Side-chain edits in an antibody Fv directed at an FmdB family regulatory protein

The site on this FmdB family regulatory protein from Pseudomonadota poses a mixed chemical problem. A cysteine-containing loop offers mostly backbone polar groups and short side chains, while a nearby strand presents aromatic and positively charged residues. An antibody Fv has to accommodate both surfaces at once. All structures are computed, and every verdict on binding comes from assessing those models, with nothing measured.

Target sequence: MTQFLHNFVCFDCQISFKRPATSNSATGSAHLPESELAHNCPNCGHKMAFMGRNFATPSKADNSAWLAAKCLWEAGFRYSGSGYHSDPRLPRTKQEAAAFVEQNPKHAQRIGQPSNWSKYA

Starting Fv: VH: EVQLQQSGAELVRPGALVKLSCKASGFSLSKKRTHWVKQRPEQGLELIGWIVPKYDRIIYDPKFQDKASITADTSSNTAYLQLSSLTSEDTAVYYCARTGDLSLAYWGQGTTLTVSS VL: DIKMTQSPSSMSASLGESVTITCKASRDIYNLLSWYQQKPWKSPKTLIYYADNLADGVPSRFSGSGSGQDYSLTISSLESDDTATYYCLQADSDLFTFGSGTKLELK

The predicted pose of the binder on its target:
Amino acid sequence: MTQFLHNFVCFDCQISFKRPATSNSATGSAHLPESELAHNCPNCGHKMAFMGRNFATPSKADNSAWLAAKCLWEAGFRYSGSGYHSDPRLPRTKQEAAAFVEQNPKHAQRIGQPSNWSKYA
Amino acid sequence: EVQLQQSGAELVRPGALVKLSCKASGFSLSKKRTHWVKQRPEQGLELIGWIVPKYDRIIYDPKFQDKASITADTSSNTAYLQLSSLTSEDTAVYYCARTGDLSLAYWGQGTTLTVSS
Amino acid sequence: DIKMTQSPSSMSASLGESVTITCKASRDIYNLLSWYQQKPWKSPKTLIYYADNLADGVPSRFSGSGSGQDYSLTISSLESDDTATYYCLQADSDLFTFGSGTKLELK
Repeated sequence: MTQFLHNFVCFDCQISFKRPATSNSATGSAHLPESELAHNCPNCGHKMAFMGRNFATPSKADNSAWLAAKCLWEAGFRYSGSGYHSDPRLPRTKQEAAAFVEQNPKHAQRIGQPSNWSKYA
Repeated sequence: EVQLQQSGAELVRPGALVKLSCKASGFSLSKKRTHWVKQRPEQGLELIGWIVPKYDRIIYDPKFQDKASITADTSSNTAYLQLSSLTSEDTAVYYCARTGDLSLAYWGQGTTLTVSS
Repeated sequence: DIKMTQSPSSMSASLGESVTITCKASRDIYNLLSWYQQKPWKSPKTLIYYADNLADGVPSRFSGSGSGQDYSLTISSLESDDTATYYCLQADSDLFTFGSGTKLELK
């Protein structure tokens, strides 16, 4: 009974926890673009965003890092797997994130469906 | 400072109806899960249900679905628990609590309800 | 519904000792477990969240551990102020479930 756990976040509450992303535990994947399973925020009940296995949760007080993560997630970036060696690392500040999205339309980690957090319920 | 201030103790007769209140300060109830928790004398804690006013989302434990009604008034930043058809089994302390950090991090002081024939 | 089996139901211990309280969930709850301390006539206070994270202002002699279905609260270097009832809570389902509680008395 071994399952890979992935990071899910609530951008409104700036919290994260690890949950399964697939119902089939025998074939856990670090390269998932989206979760097969839905999880709700225990704080506010908003549907949680699937970030991927490699997401490093910012501290709750680091608003710039959380806004950066939200911007990247909305653009379709997932912390699943790794980029190509030539791909730049995903930014950790709000100021860097918007330009990064424009400059990296074909990034190897840009594997998820673009979304809008305010409508993602 | 986050606070939940609950209404005062109630002494009521069987069959009556009571409405308990939980006023929030230091945050808005609108986008937060406010929980109601029951604790009978010398007993453990039981979840009754919770509400998120902005999303009109109210969830009850099935055990309380015909007993409890949870509402909120965002203009007064107050959540309510209404209990109907009261019996001695409803004699308890009732807490409101708000989540934080994947736990029930903020608690009201509790309201004692005594149902006495 | 997720059942939480908490043990023991009560215990006595001496100042300076360590005690361990356990909770077992009826299924995997993916570390969505918290621990609470409740003193008589007081509301519960969070000690531990997400299985092993210490809540703000809680002494480090409180610690949580576990995963899957099995979780523990350890209180080391017991003080008289630790006389209380302790509860676990799962937050993996929309309907949170408390353990039945453990009453701890200091000799």

Residues are numbered sequentially along each chain, without an antibody numbering scheme. Binder residues are marked heavy or light, and all others belong to the target.

In the starting model, heavy Arg33, heavy Arg57 and heavy Thr99 hydrogen-bond to the backbone of the loop running from Cys41 to Gly45. Heavy Leu102, light Leu32 and light Tyr50 gather around Phe17 on the strand, and light Asp92 pairs with Arg19. Each step modifies the incumbent, the best design so far, and is compared with it.

The first step changes heavy Thr99 to Lys in CDR-H3, where the threonine packs against Asn43 and hydrogen-bonds to its backbone. The edit is predicted to impair binding and is dropped. The model yields no reliable placement of the complex, so new contacts cannot be assigned. A long, charged side chain may fit poorly this close to the loop.

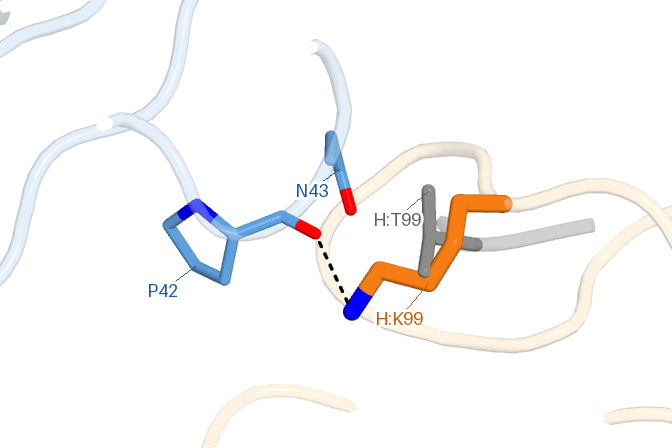
Heavy Thr99 to Lys is shown with Pro42 and Asn43, with the old side chain in gray, the new one in orange and target residues in blue. Dashes in these pictures mark polar contacts in a single prediction; a bond that most other predictions lack is treated as absent in the text.

Next comes heavy Val52 to Thr in CDR-H2. The valine only grazes Cys44. Computed binding goes up, and this design becomes the incumbent. Threonine keeps the branched shape but replaces a methyl with a hydroxyl, which hydrogen-bonds to the Cys44 backbone and plausibly explains the gain. Elsewhere, heavy Tyr55 meets Cys44, light Leu32 reaches Pro42 and light Asp94 bonds to Asn40, while peripheral packing on Ile15 and Leu5 is lost.

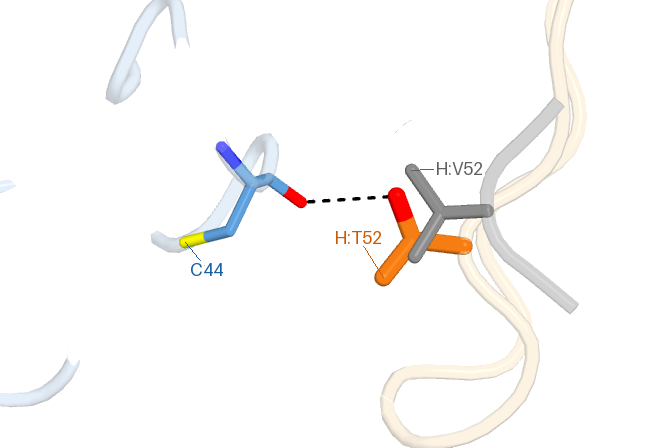
Heavy Val52 to Thr is shown beside Cys44.

Light Leu32 to Ala alters a CDR-L1 residue that rests against Phe17, Arg19 and Pro42. This is predicted to be very harmful, and the leucine stays. Alanine retains only a faint contact with Arg19. The likely cost is the loss of a nonpolar bridge between strand and loop, which added packing on Cys44, Leu5 and Asn40 does not make up for.

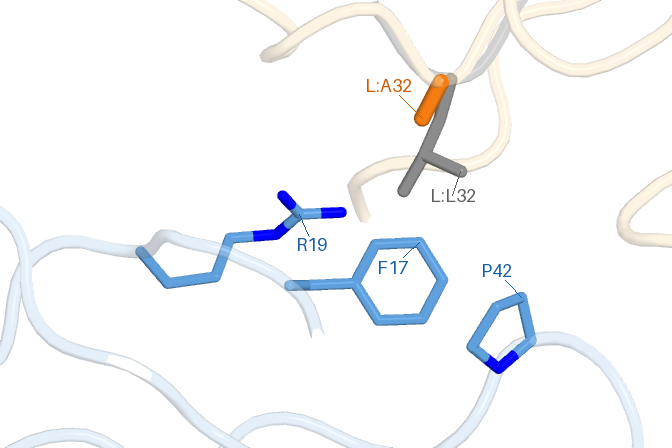
Light Leu32 to Ala is shown with Phe17, Arg19 and Pro42.

In the same CDR, the edit light Tyr30 to Asp replaces a ring lying on Arg19 and Pro20. It is predicted to be harmless but brings no gain, so the incumbent stands. The aspartate just brushes Lys18, and light Leu32 leaves Pro42. New contacts from heavy Arg33 to Gly45, and from heavy Arg57 and light Asp94 to Asn40, may offset the lost packing.

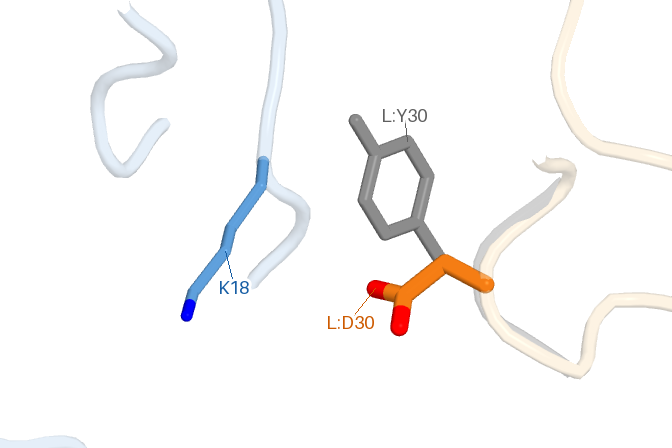
Light Tyr30 to Asp is shown near Lys18, with the old binder laid onto the new pose.

The following step is light Asp94 to His in CDR-L3, where the aspartate hydrogen-bonds to Asn40. Computed binding goes down, and the edit is set aside. Histidine hardly reaches Asn40, although light Phe96 gains packing on Pro42. A compact carboxylate probably meets the asparagine amide more readily than the bulkier ring can.

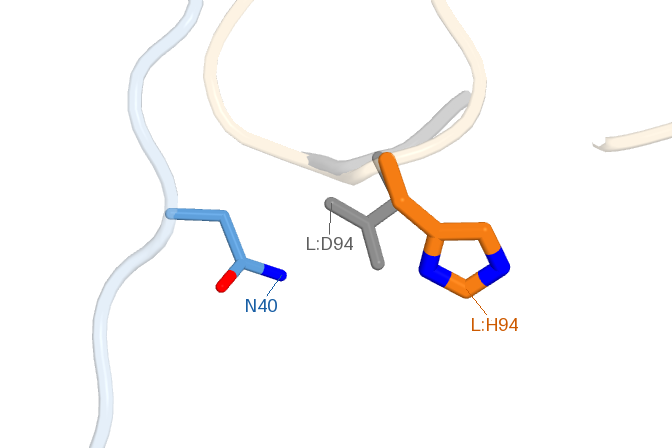
Light Asp94 to His is shown beside Asn40.

Heavy Thr52 to Asp revisits the residue bonded to the Cys44 backbone. The edit is predicted to impair binding severely and is rejected. No dependable pose emerges. One possible reason is that aspartate, normally ionized, cannot donate a hydrogen bond as a hydroxyl does and is costly to shield from water.

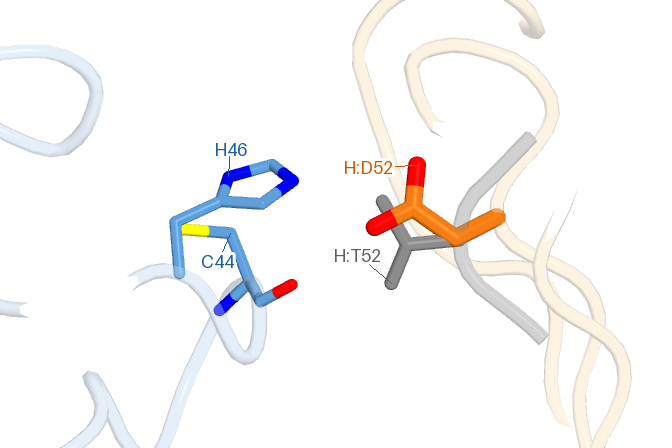
Heavy Thr52 to Asp is shown with Cys44 and His46.

Heavy Thr52 to Phe puts an aromatic ring in place of that same partner of Cys44. Computed binding falls sharply, and the threonine is retained. Again the model cannot settle on a pose. The ring may simply be too large, and the variants together suggest a position suited to a small, neutral side chain, preferably with a hydroxyl.

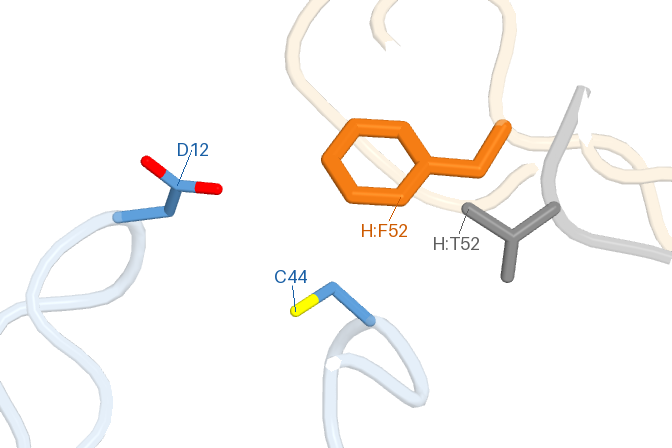
Heavy Thr52 to Phe is shown with Asp12 and Cys44.

In CDR-H1, heavy Lys32 to Leu replaces a residue in marginal contact with Asn43. The change is predicted to be helpful and is carried forward. Leucine packs against both Asn43 and Cys44, and light Phe96 settles onto Pro42. A branched hydrocarbon probably covers this uncharged part of the loop better than a flexible side chain whose charged tip favors water.

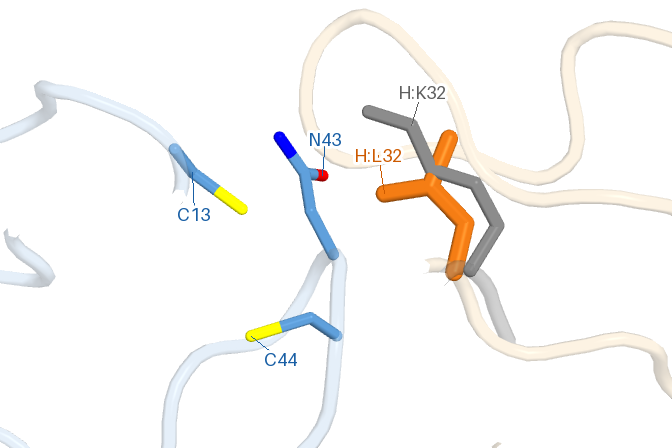
Heavy Lys32 to Leu is shown with Cys13, Asn43 and Cys44.

The next edit is heavy Thr99 to Asn, at the residue that packs on Asn43 and bonds to its backbone. Computed binding is essentially unchanged, so the incumbent keeps its threonine. The asparagine preserves the packing but bonds to the Pro42 backbone instead, which looks like an even exchange of one hydrogen bond for another.

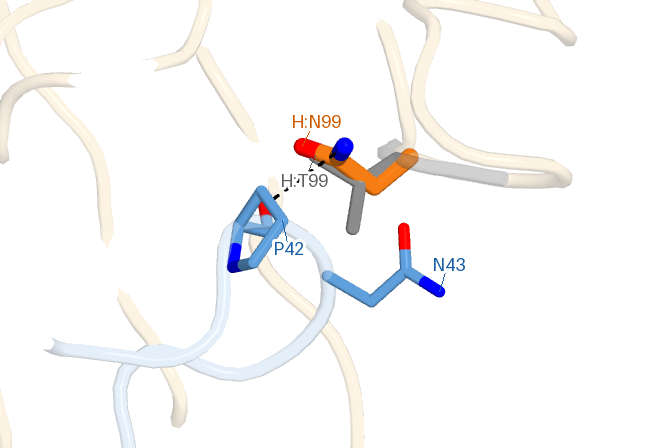
Heavy Thr99 to Asn is shown with Pro42 and Asn43.

Light Tyr30 to Gln substitutes an amide for the ring on Arg19 and Pro20. Predicted to be harmful, it is not adopted. Glutamine packs on Lys18 and bonds to its backbone, and contacts appear at Gly45, Asn40 and the Arg19 backbone. However, heavy Leu32 loses its packing on Asn43, heavy Arg33 its backbone bond to that residue, and heavy Lys54 a salt bridge with Asp12. Since aspartate was tolerated here, these distant losses are a likelier cause than removal of the ring alone.

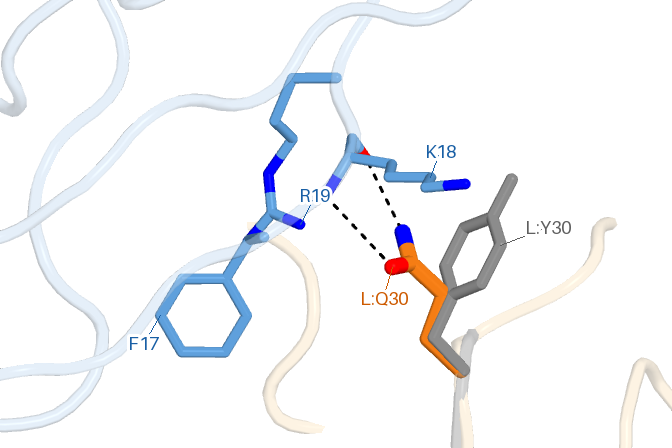
Light Tyr30 to Gln is shown with Phe17, Lys18 and Arg19, with the old binder laid onto the new pose.

One step combines heavy Lys31 to Ile, heavy Asp101 to His and light Phe96 to Met. Beforehand, the lysine skims Cys44, the aspartate skims Asn43 and the phenylalanine packs on Pro42. The set is predicted to impair binding, and all three edits are discarded. Isoleucine still only skims Cys44, histidine finds no lasting partner, and methionine scarcely meets Pro42, which also loses light Leu32. Poorer coverage of the proline could account for the decline, but no single edit can be blamed.

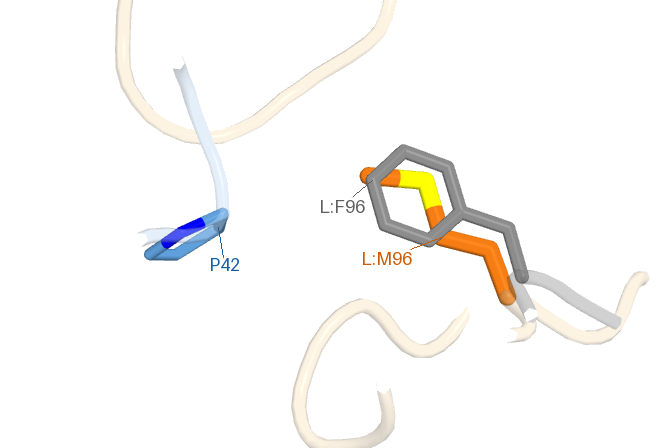
Light Phe96 to Met is shown beside Pro42.

Another combination comprises heavy Ser30 to Thr, heavy Lys31 to Arg and heavy Arg57 to Lys. The serine has no consistent target contact, the lysine grazes Cys44 and the arginine bonds to the Gly45 backbone. Together the edits are predicted to improve binding, and all enter the incumbent. Each new residue behaves like its predecessor, with heavy Lys57 keeping the bond to Gly45. The contacts therefore do not explain the gain, and the credit cannot be apportioned.

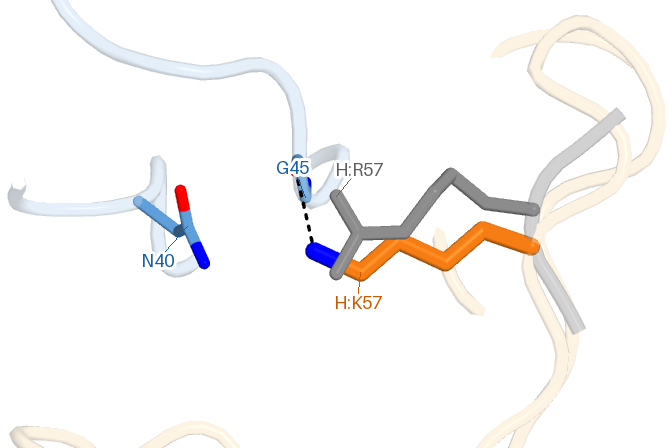
Heavy Arg57 to Lys is shown with Asn40 and Gly45.

Heavy Ser103 to Gly removes a CDR-H3 side chain that makes no persistent contact with the target. Computed binding stays about level, and the serine is kept. Glycine makes no contact either, and neighboring heavy Leu102 loses its packing on Pro42 at no evident cost. The serine side chain seems to contribute little.

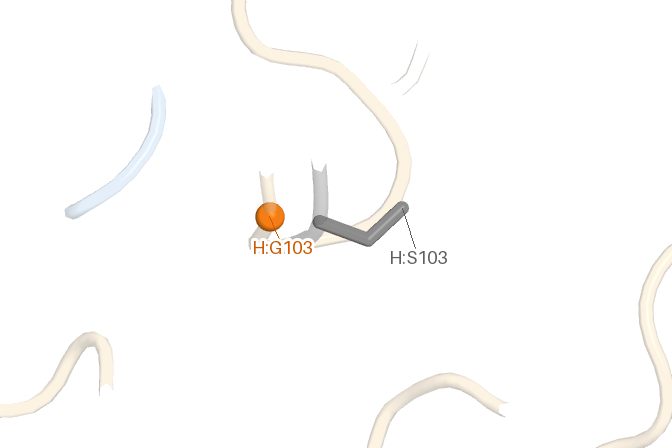
Heavy Ser103 to Gly is shown, with no target residue close enough to be drawn.

Heavy Thr99 to Asn now returns on the updated incumbent, whose threonine still packs against Asn43 and bonds to its backbone. Here computed binding goes up, and the edit is adopted. As before, asparagine bonds to the Pro42 backbone and packs on Asn43, but this time heavy Asp101 also gains a hydrogen bond to Asn43 and a salt bridge with Lys60. Those additions may supply the benefit. The value of this edit appears to depend on its background, which differs from the earlier attempt only at heavy positions 30, 31 and 57.

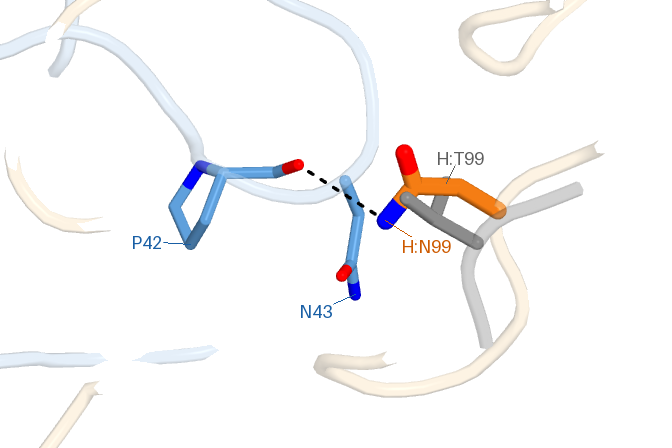
Heavy Thr99 to Asn is shown on the updated incumbent with Pro42 and Asn43.

Heavy Leu102 to Asn changes a residue that packs on Phe17 and Pro42 and forms a backbone hydrogen bond with Asn43. The edit is predicted to be harmful, so leucine remains. Asparagine keeps the Phe17 contact and the backbone bond, and even adds a hydrogen bond to Asn43. Yet it gives up Pro42, light Tyr50 leaves Phe17, and heavy Asp101 loses its links to Asn43 and Lys60. A polar amide probably unsettles this nonpolar cluster by more than one new bond can repay.

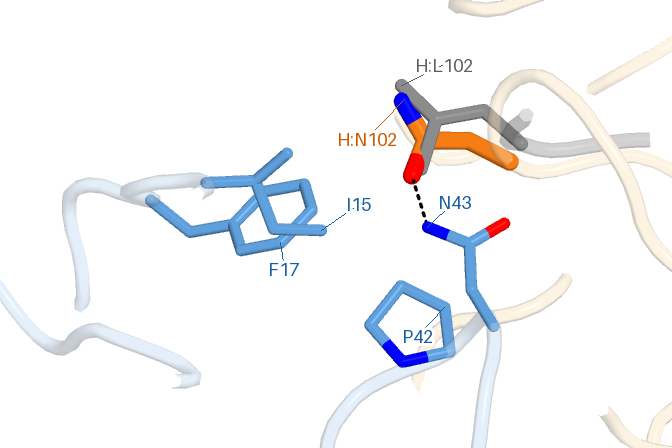
Heavy Leu102 to Asn is shown with Ile15, Phe17, Pro42 and Asn43.

Light Asp92 to Tyr replaces the CDR-L3 carboxylate that forms a salt bridge with Arg19. The prediction is that the edit is harmless, with no clear benefit, and it is not retained. Tyrosine packs against Arg19, while light Tyr30 gains Leu5 and light Asp94 packs on Asn40. Arginine can partner an aromatic ring as well as an acid, which may explain the even trade.

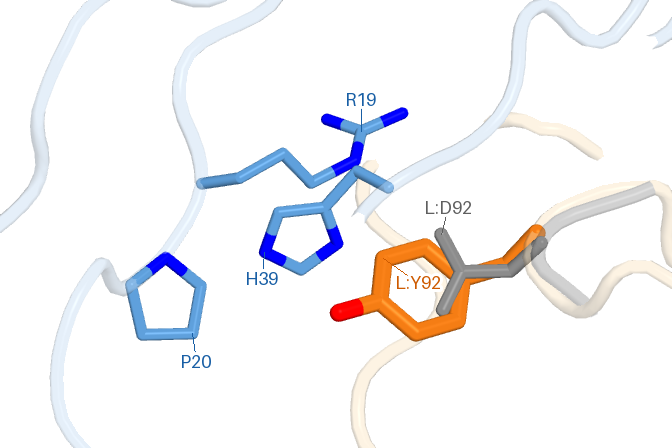
Light Asp92 to Tyr is shown with Arg19, Pro20 and His39.

The best design overall carries six edits: heavy Ser30 to Thr, heavy Lys31 to Arg, heavy Lys32 to Leu, heavy Val52 to Thr, heavy Arg57 to Lys and heavy Thr99 to Asn. Its predicted binding is far better than that of the starting Fv, and its interface is modelled with confidence.

Final Fv: VH: EVQLQQSGAELVRPGALVKLSCKASGFSLTRLRTHWVKQRPEQGLELIGWITPKYDKIIYDPKFQDKASITADTSSNTAYLQLSSLTSEDTAVYYCARNGDLSLAYWGQGTTLTVSS VL: DIKMTQSPSSMSASLGESVTITCKASRDIYNLLSWYQQKPWKSPKTLIYYADNLADGVPSRFSGSGSGQDYSLTISSLESDDTATYYCLQADSDLFTFGSGTKLELK

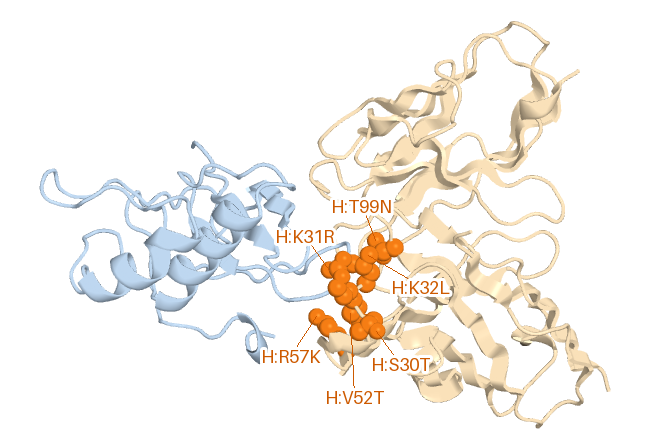
The whole final complex is shown with the target in pale blue, the binder in pale orange and the side chains that differ from the start as orange spheres.

For this target, the predictions favor a binder that hydrogen-bonds to the loop backbone from Cys41 to Gly45. Small, neutral polar residues suit heavy 52 (threonine) and heavy 99 (asparagine or threonine, depending on background), alongside heavy Arg33 and a basic residue at heavy 57. Nonpolar packing complements these bonds, with leucine at heavy 32 covering Asn43 and Cys44, and leucines at light 32 and heavy 102 spanning Phe17 and Pro42, flanked by light Tyr50 and light Phe96. Around the edge, light Asp94 meets Asn40, heavy Asp101 meets Asn43 and Lys60, and heavy Lys54 and heavy Tyr55 meet Asp12. There is latitude at light 92 and heavy 103, and some at light 30, which accepts aspartate but not glutamine. The predictions argue against charge or bulk at heavy 52, lysine at heavy 99, histidine at light 94, and shortening or adding polarity to the leucines that bridge strand and loop.